# Reading a nanobody interface, swap by swap

The target, a bacterial PD(D/E)XK endonuclease domain-containing protein: MDHHTKTEGDLGVLKAQVDLYTKGYMILLPHTEHAPFDLVIYKNGVFKRVQVKYREVSSKEILEIRFRSVYSNTKGIVSTDVNKDEIDVYCVYCPNTDECYYFNPKKLHNKSLNLRVEIPKNNQLAHIKYASDYREVP

The starting binder, a nanobody (VHH): QLQLVESGGGLVQAGGSMRLSCAASGSISKSVMGWHRQAPGKQRELVAAIFGGFTYYDDSVKGRFTISRDNTKNTVYLQMNSLKVEDTAVYYCARSDTKTFRFAYWGQGTQVTVSS

Backbone model:
């Protein structure tokens, strides 16, 4: 089920804070609720604006990363792209792996990315990307 | 070029309070603003930072120091309460570059001395 609540989104942000803290990042904490990103992190003189998403894997062990916001209003379903100029790091918390995955939105050219969360026993086709390769902040 | 001018430092007794100000010659609304300090023989360390509605405090000052800003005056403040002798240092205001978000602009520093 790809449905998640405000509670799941809040859990994603908390999990990202823990993961980033253990990786040696200082976390700037919000005092207001209205920003285009969820966290600001600091390490070695560099600040980065982080947006966090909560995503479950599909039944086929695929973690789909979407670089668009989707919501509904009185006119139906609305999809908006992530603002790459306001975000430095796109973080996805996956509850199935209990891991955070990190992406540079400026280096992602597609509207979505499919990542395999397990390495198959056979060789993968050249076009398959693995979630395990995205464990570090870019 | 952007200039940062600190004021408000000086001598204070332990347990006292002091407020530092940093006036910027240009807009700070899209920048990270920070206060660093350097005690004699120590490395310069980040004490507090503010960016939009986000703040950072070093563990040694949490609950005692408060960073704030006034974008209309292009000024950032550091309110220092319950001062300790170990807070004695030169305090530097810093401003990030708006593209790289690295601290790139620094004030001259203001001395804060806390006596017992």
């Amino acid at each position: 089920m790809d449905h998640h609540t405000k509670t799941e989104g809040d859990l994603g942000v908390l999990k990202a804070q823990v993961d980033l803290y253990t990786k040696g990042y200082m976390i700037l904490l919000p005092h207001t609720e209205h920003a285009p990103f969820d966290l600001v992190i600091y390490k070695n003189g560099v600040f980065k604006r982080v947006q966090v998403k909560y995503r479950e894997v599909s039944s086929k062990e695929i973690l789909e990363i979407r670089f668009r916001s989707v919501y509904s209003n009185t006119k139906g379903i609305v999809s908006t792209d992530v603002n790459k100029d306001e975000i430095d790091v796109y973080c996805v918390y996956c509850p199935n792996t209990d891991e955070c995955y990190y992406f540079n939105p400026k280096k992602l050219h597609n509207k979505s990315l499919n990542l395999r969360v397990e390495i198959p026993k056979n060789n993968q086709l050249a076009h398959i990307k693995y979630a395990s390769d995205y464990r570090e902040v870019p | 070029q952007l200039q940062l001018v600190e004021s408000g430092g000086g001598l204070v007794q332990a347990g006292g309070s002091m407020r530092l100000s940093c006036a910027a010659s240009g807009s700070i609304s899209k920048s990270v603003m920070g206060w660093h300090r350097q005690a004699p023989g120590k490395q310069r360390e980040l004490v507090a930072a503010i960016f939009g509605g986000f703040t950072y405090y070093d563990d040694s000052v949490k609950g005692r120091f408060t960073i704030s800003r006034d974008n209309t005056k292009n000024t950032v403040y550091l309110q220092m309460n319950s001062l300790k002798v170990e807070d004695t240092a030169v305090y530097y205001c810093a401003r990030s570059d708006t593209k790289t978000f690295r601290f790139a602009y620094w004030g001259q520093g203001t001395q804060v001395t806390v006596s017992s």

The site spans target strand residues M26 to P30, D38 to V40, Y42, V46, F47 and R49, along with loop residues such as H31 and F37. Numbering runs sequentially along each chain, not by an antibody scheme. Every structure and outcome here is a computed prediction, untested by experiment.

Each candidate carries swaps in the binder and is compared with the working design, the best one so far.

## T to I at position 55

In CDR2, T55 makes a backbone hydrogen bond with target L29, and both touches and hydrogen-bonds to target H31. What happens without its hydroxyl?

Prediction: The swap is predicted to strengthen binding and enters the working design. I55 keeps the backbone bond and the H31 contact but loses the hydrogen bond to H31. Nonpolar contact with the histidine probably matters more here.

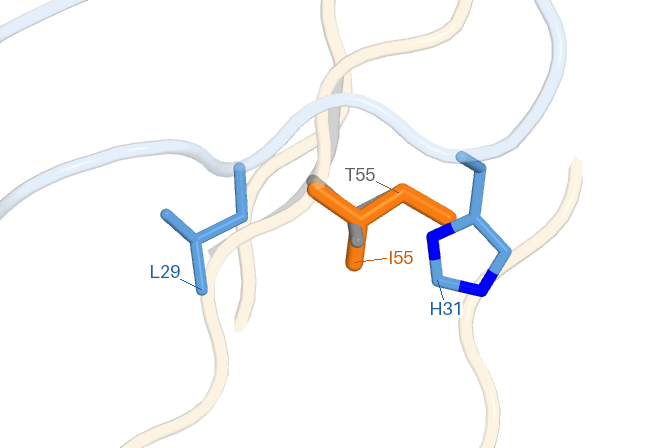
T to I at position 55 beside target L29 and H31, with the old side chain gray, the new one orange and target residues blue. Throughout, dashed lines are the polar contacts of just the one model drawn; the text follows the consensus of the predictions, so the two can differ.

## V to S at position 32, T to V at position 100

V32 in CDR1 rests against target F47, while T100 in CDR3 grazes target V46. What if the first becomes polar and the second nonpolar?

Prediction: Predicted affinity falls sharply. The candidate has no reliable modelled placement, so its contacts are unknown. Serine may suit the F47 ring poorly, but either swap could be responsible.

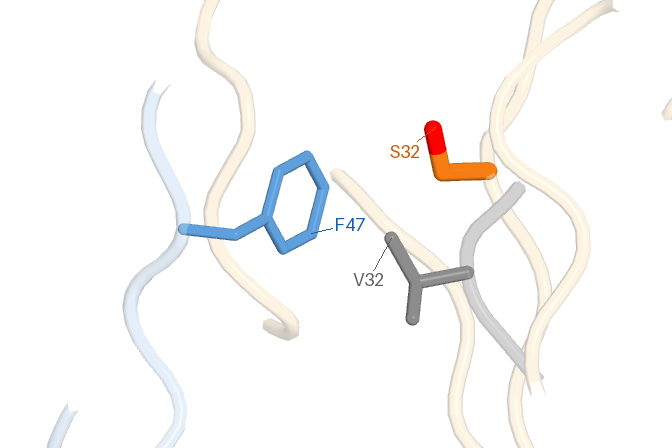
V to S at position 32, with target F47.

## V to I at position 32, I to Y at position 55

V32 touches target F47, and I55 lies against target H31 while bonding to the L29 backbone. How do larger side chains fare?

Prediction: This candidate comes out behind in the prediction. Its pose is uncertain, leaving crowding at either position as only a possible cause.

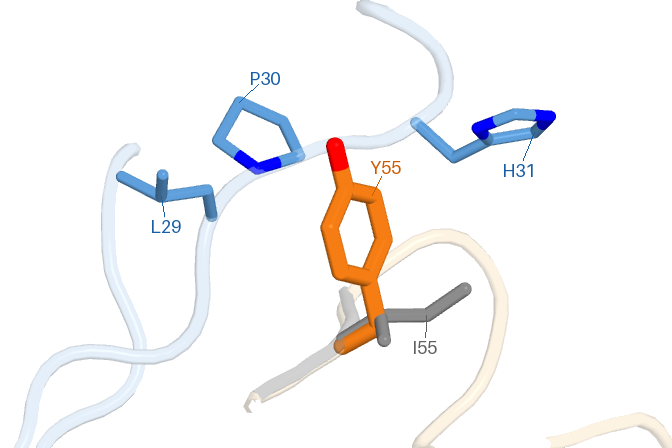
I to Y at position 55, with target L29, P30 and H31.

## F to I at position 54, Y to I at position 56

F54 nestles among target L28, L29, P30, A35 and F37 to V40, while Y56 covers target M26 and L28. Can isoleucines stand in for these rings?

Prediction: The result is a large predicted loss, with no dependable pose. Isoleucine is hydrophobic but may lack the reach and flat face needed at one or both positions.

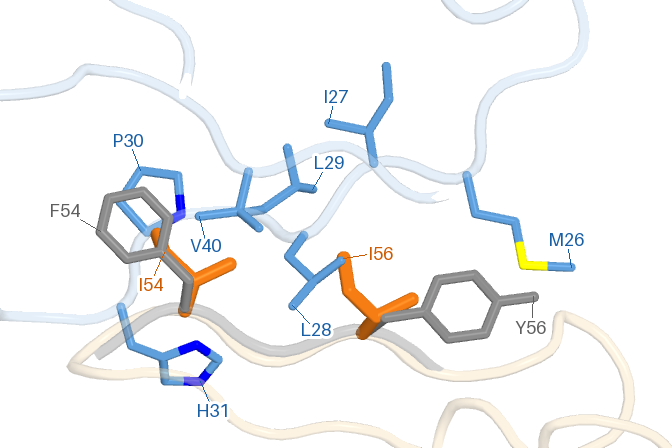
F to I at position 54 and Y to I at position 56, overlaid on the earlier design's pose, with target M26 to H31 and V40.

## F to A at position 54, I to T at position 55

F54 fills the patch around target P30 and V40, and I55 meets target L29 and H31. What follows from trimming the ring and restoring threonine?

Prediction: The pair is predicted to be deleterious, and its contacts cannot be assigned. Threonine already trails isoleucine at position 55, and alanine probably leaves the patch underfilled.

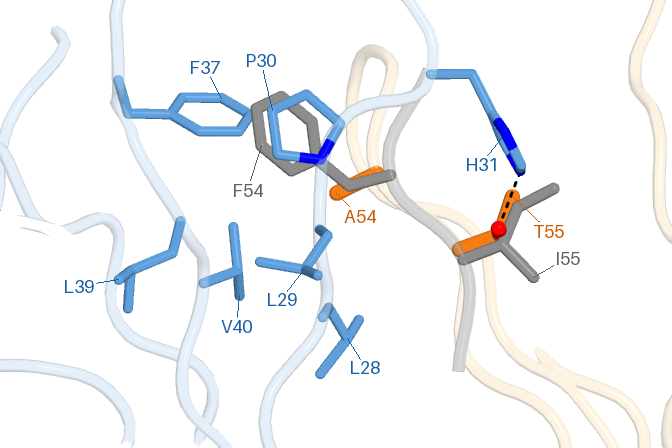
F to A at position 54 and I to T at position 55, with target L28 to H31, F37, L39 and V40.

## F to A at position 54, Y to L at position 56

Both binder rings touch target L28, with F54 also reaching V40 and Y56 reaching M26. Are smaller aliphatic side chains enough?

Prediction: These swaps are predicted to weaken binding. No clear pose emerges; lost aromatic surface is a plausible cause, though neither swap is isolated.

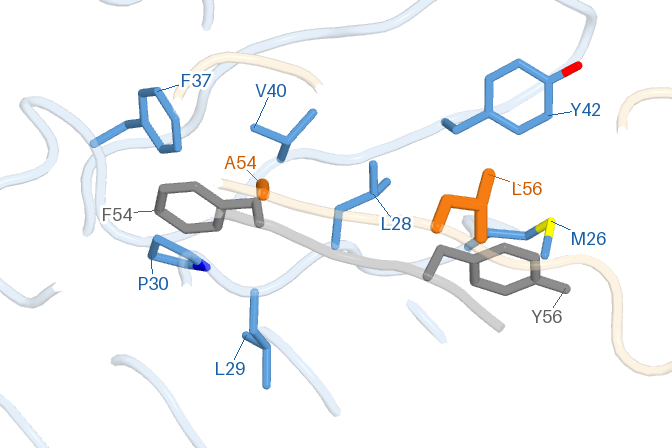
F to A at position 54 and Y to L at position 56, with target residues including M26, L28, P30 and V40.

## A to Y at position 49, Y to A at position 56

A49 only brushes target L28, whereas Y56 sits against M26 and L28. What if the tyrosine and alanine trade places?

Prediction: The candidate comes out far behind in the prediction, without a trustworthy pose. A ring at position 49 may not fit, alanine at 56 may leave a gap, or both.

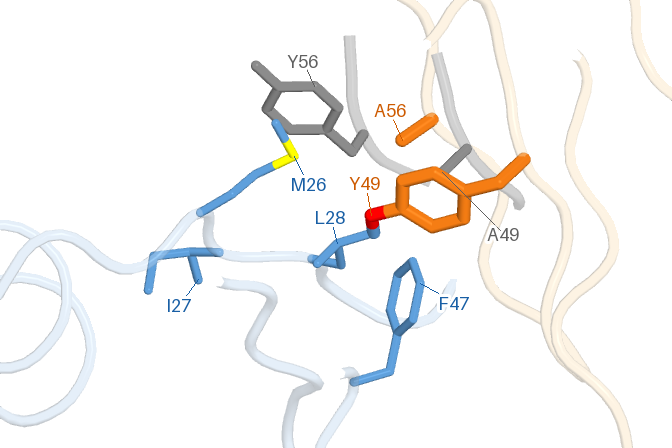
A to Y at position 49 and Y to A at position 56, with target M26, I27, L28 and F47.

## F to K at position 54

The target residues around F54 are mostly nonpolar but include the acidic D38. Does a positive charge suit this spot?

Prediction: Predicted affinity drops steeply, and this time the effect belongs to position 54 alone. The pose is unresolved, but burying a charge where a ring meets leucine, proline and valine is probably costly.

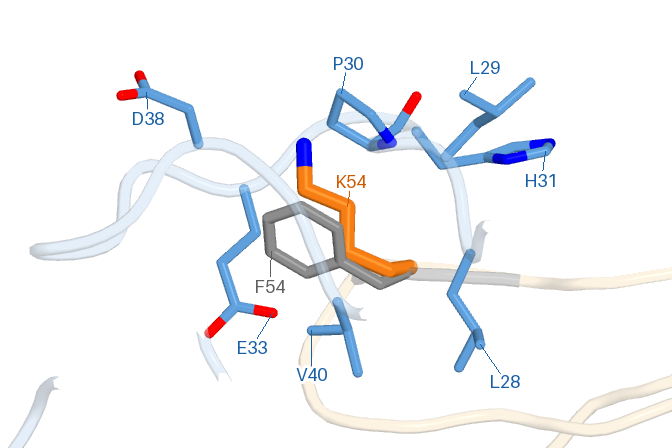
F to K at position 54, overlaid on the earlier design's pose, with target L28 to H31, E33, D38 and V40.

## F to G at position 101

F101 in CDR3 forms a backbone hydrogen bond with target F47 and leans on F47 and R49. Is its backbone sufficient?

Prediction: The swap brings a predicted loss, and the new contacts are unclear. Glycine removes the ring and adds flexibility, either of which could unsettle the backbone pairing.

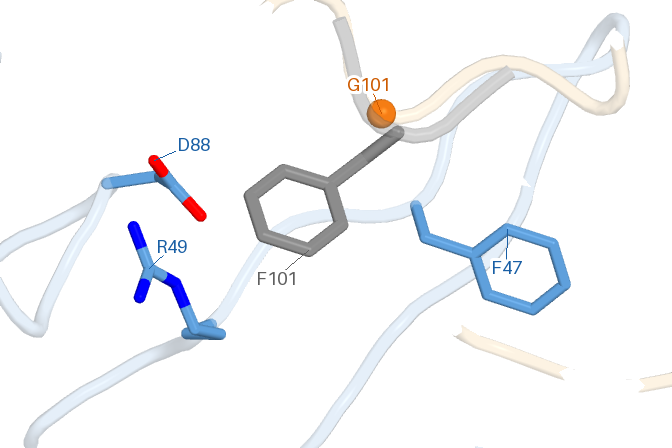
F to G at position 101, with target F47, R49 and D88.

## Y to F at position 56, F to L at position 103

Y56 contacts target M26 and L28, and in the working design F103 of CDR3 contacts target Y42 and F47. What comes of dropping a hydroxyl from one and a ring from the other?

Prediction: Predicted affinity rises, and both swaps are carried forward. F56 now also reaches target I27, while L103 keeps the old partners and adds a backbone hydrogen bond with target G45. Binder framework residue L46 gains contact with target M26. A closer fit seems likely, but neither swap can be credited alone.

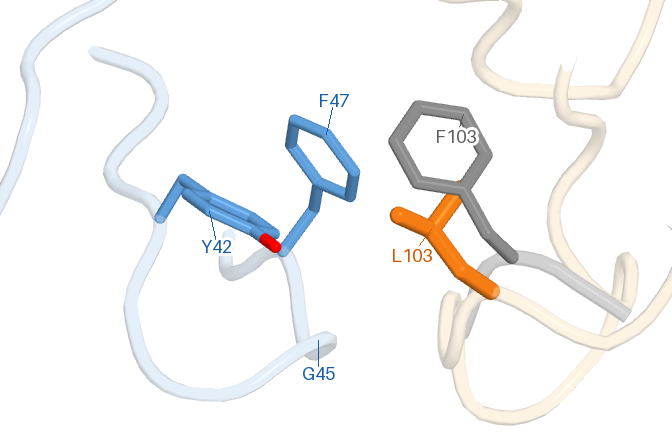
F to L at position 103, with target Y42, G45 and F47.

## G to R at position 53

G53 pairs with target H31 through a backbone hydrogen bond. What does a long, charged side chain do here?

Prediction: It is predicted to weaken binding. R53 keeps that bond, adds another to the backbone of target E33, and touches E33 and H34, while binder F56 loses target I27. These contacts do not readily explain the result; the loop may prefer a shape that glycine adopts more easily.

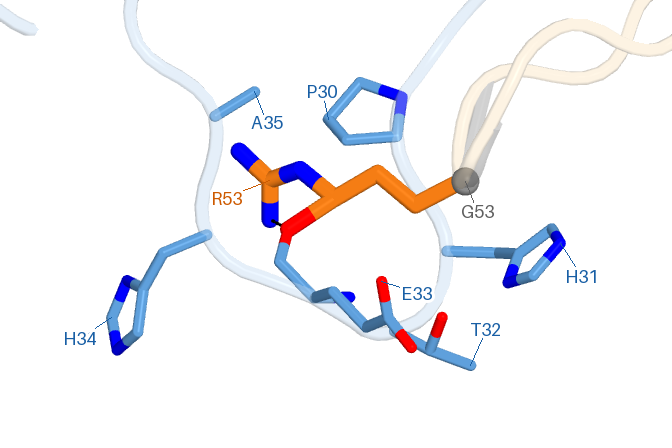
G to R at position 53, with target P30 to A35.

## A to F at position 49, F to V at position 56

A49 now touches target F47, and F56 spans target M26 to L28. Can bulk shift from position 56 to 49?

Prediction: The pair is predicted to be strongly deleterious and yields no settled pose. As with the tyrosine exchange, crowding at 49 cannot be separated from loss of the ring at 56.

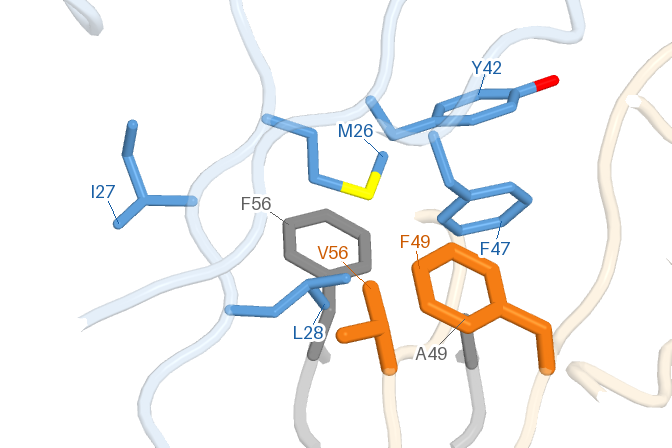
A to F at position 49 and F to V at position 56, with target M26, I27, L28, Y42 and F47.

## V to A at position 32

V32 sits against target F47. What happens when it shrinks to a methyl group?

Prediction: This is a predicted gain, and A32 joins the working design. It still touches target F47, which binder F51 now reaches too. The smaller residue may make room for those rings to meet.

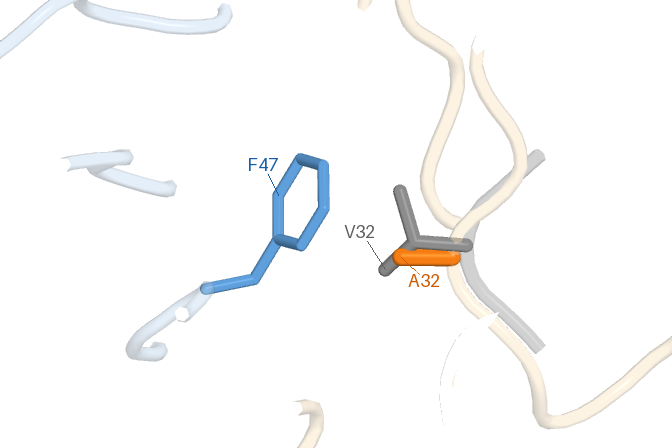
V to A at position 32, with target F47.

## G to L at position 52

G52 in CDR2 has no consistent contact with the target. Does a hydrophobic side chain change anything?

Prediction: The swap is predicted to be neutral, so glycine stays. L52 reaches target F37, but that contact apparently brings no net benefit.

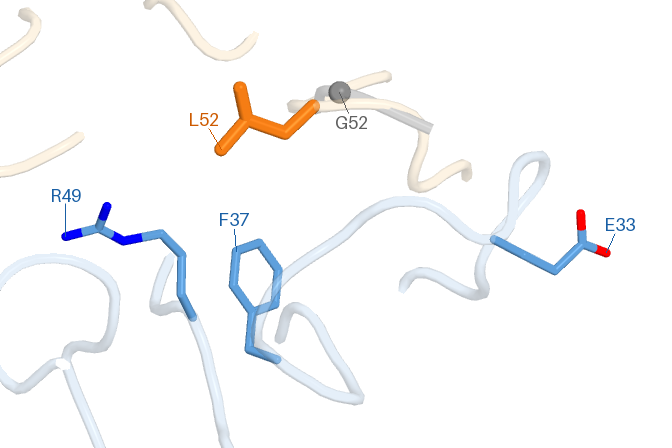
G to L at position 52, with target E33, F37 and R49.

## G to S at position 52

With G52 lacking a regular partner on the target, how does a small polar residue compare?

Prediction: Predicted affinity is essentially unchanged, and the working design stands. S52 just skims target F37, which suggests a tolerant position at the interface edge.

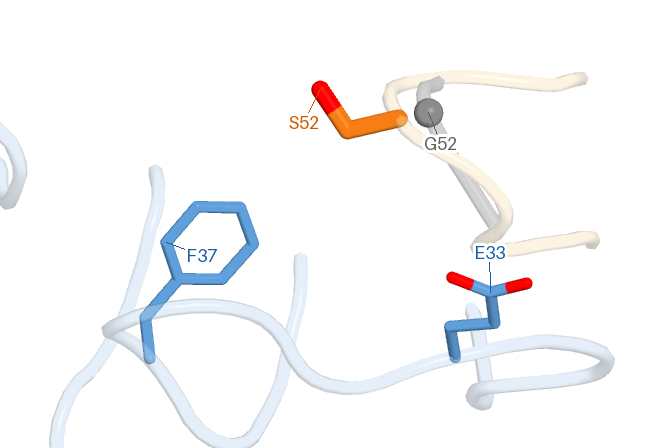
G to S at position 52, with target E33 and F37.

## A to I at position 32

A32 shares target F47 with binder F51. What does a larger, branched side chain do to this arrangement?

Prediction: It is predicted to weaken binding greatly. I32 still touches F47, but binder F51 loses target V40 and F47 and picks up F37. The added bulk probably displaces the F51 ring.

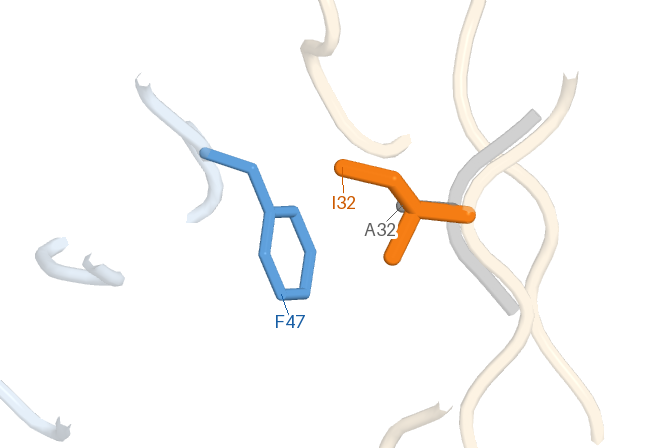
A to I at position 32, with target F47.

## What the predictions favor

The best design of the series: QLQLVESGGGLVQAGGSMRLSCAASGSISKSAMGWHRQAPGKQRELVAAIFGGFIFYDDSVKGRFTISRDNTKNTVYLQMNSLKVEDTAVYYCARSDTKTFRLAYWGQGTQVTVSS

It carries V to A at position 32, T to I at position 55, Y to F at position 56 and F to L at position 103. It comes out far ahead of the start in the prediction, with moderate confidence in its modelled interface.

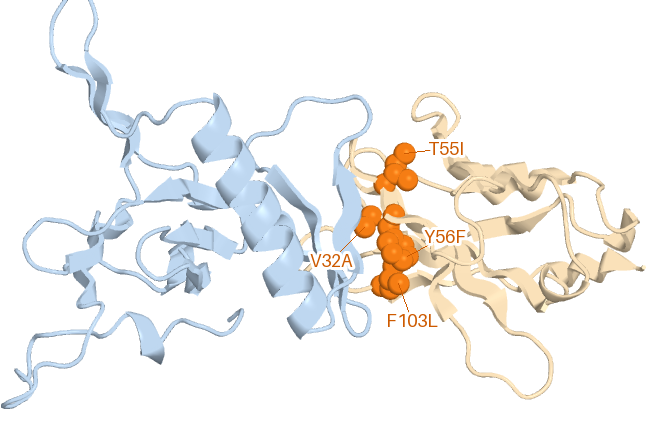
The whole final complex, with the target pale blue, the binder pale orange and side chains that differ from the start as orange spheres.

The predictions favor a largely hydrophobic binder face, aligned by backbone hydrogen bonds from G53, I55, F101 and L103 to target H31, L29, F47 and G45, respectively. Binder rings carry much of the contact: F54 in the patch around target P30 and V40, F56 over M26 and L28, and F51 and F101 against F47 and R49. Isoleucine is favored at position 55, and leucine at 103 is supported in combination with F56.

Small residues are favored nearby: alanine at 32, glycine at 53 and, less certainly, alanine at 49. Position 52 accepts leucine or serine without predicted benefit. The predictions argue against lysine at 54, arginine at 53, bulk at 32 and glycine at 101, and every candidate that gives up the ring at 54 or 56 falls behind.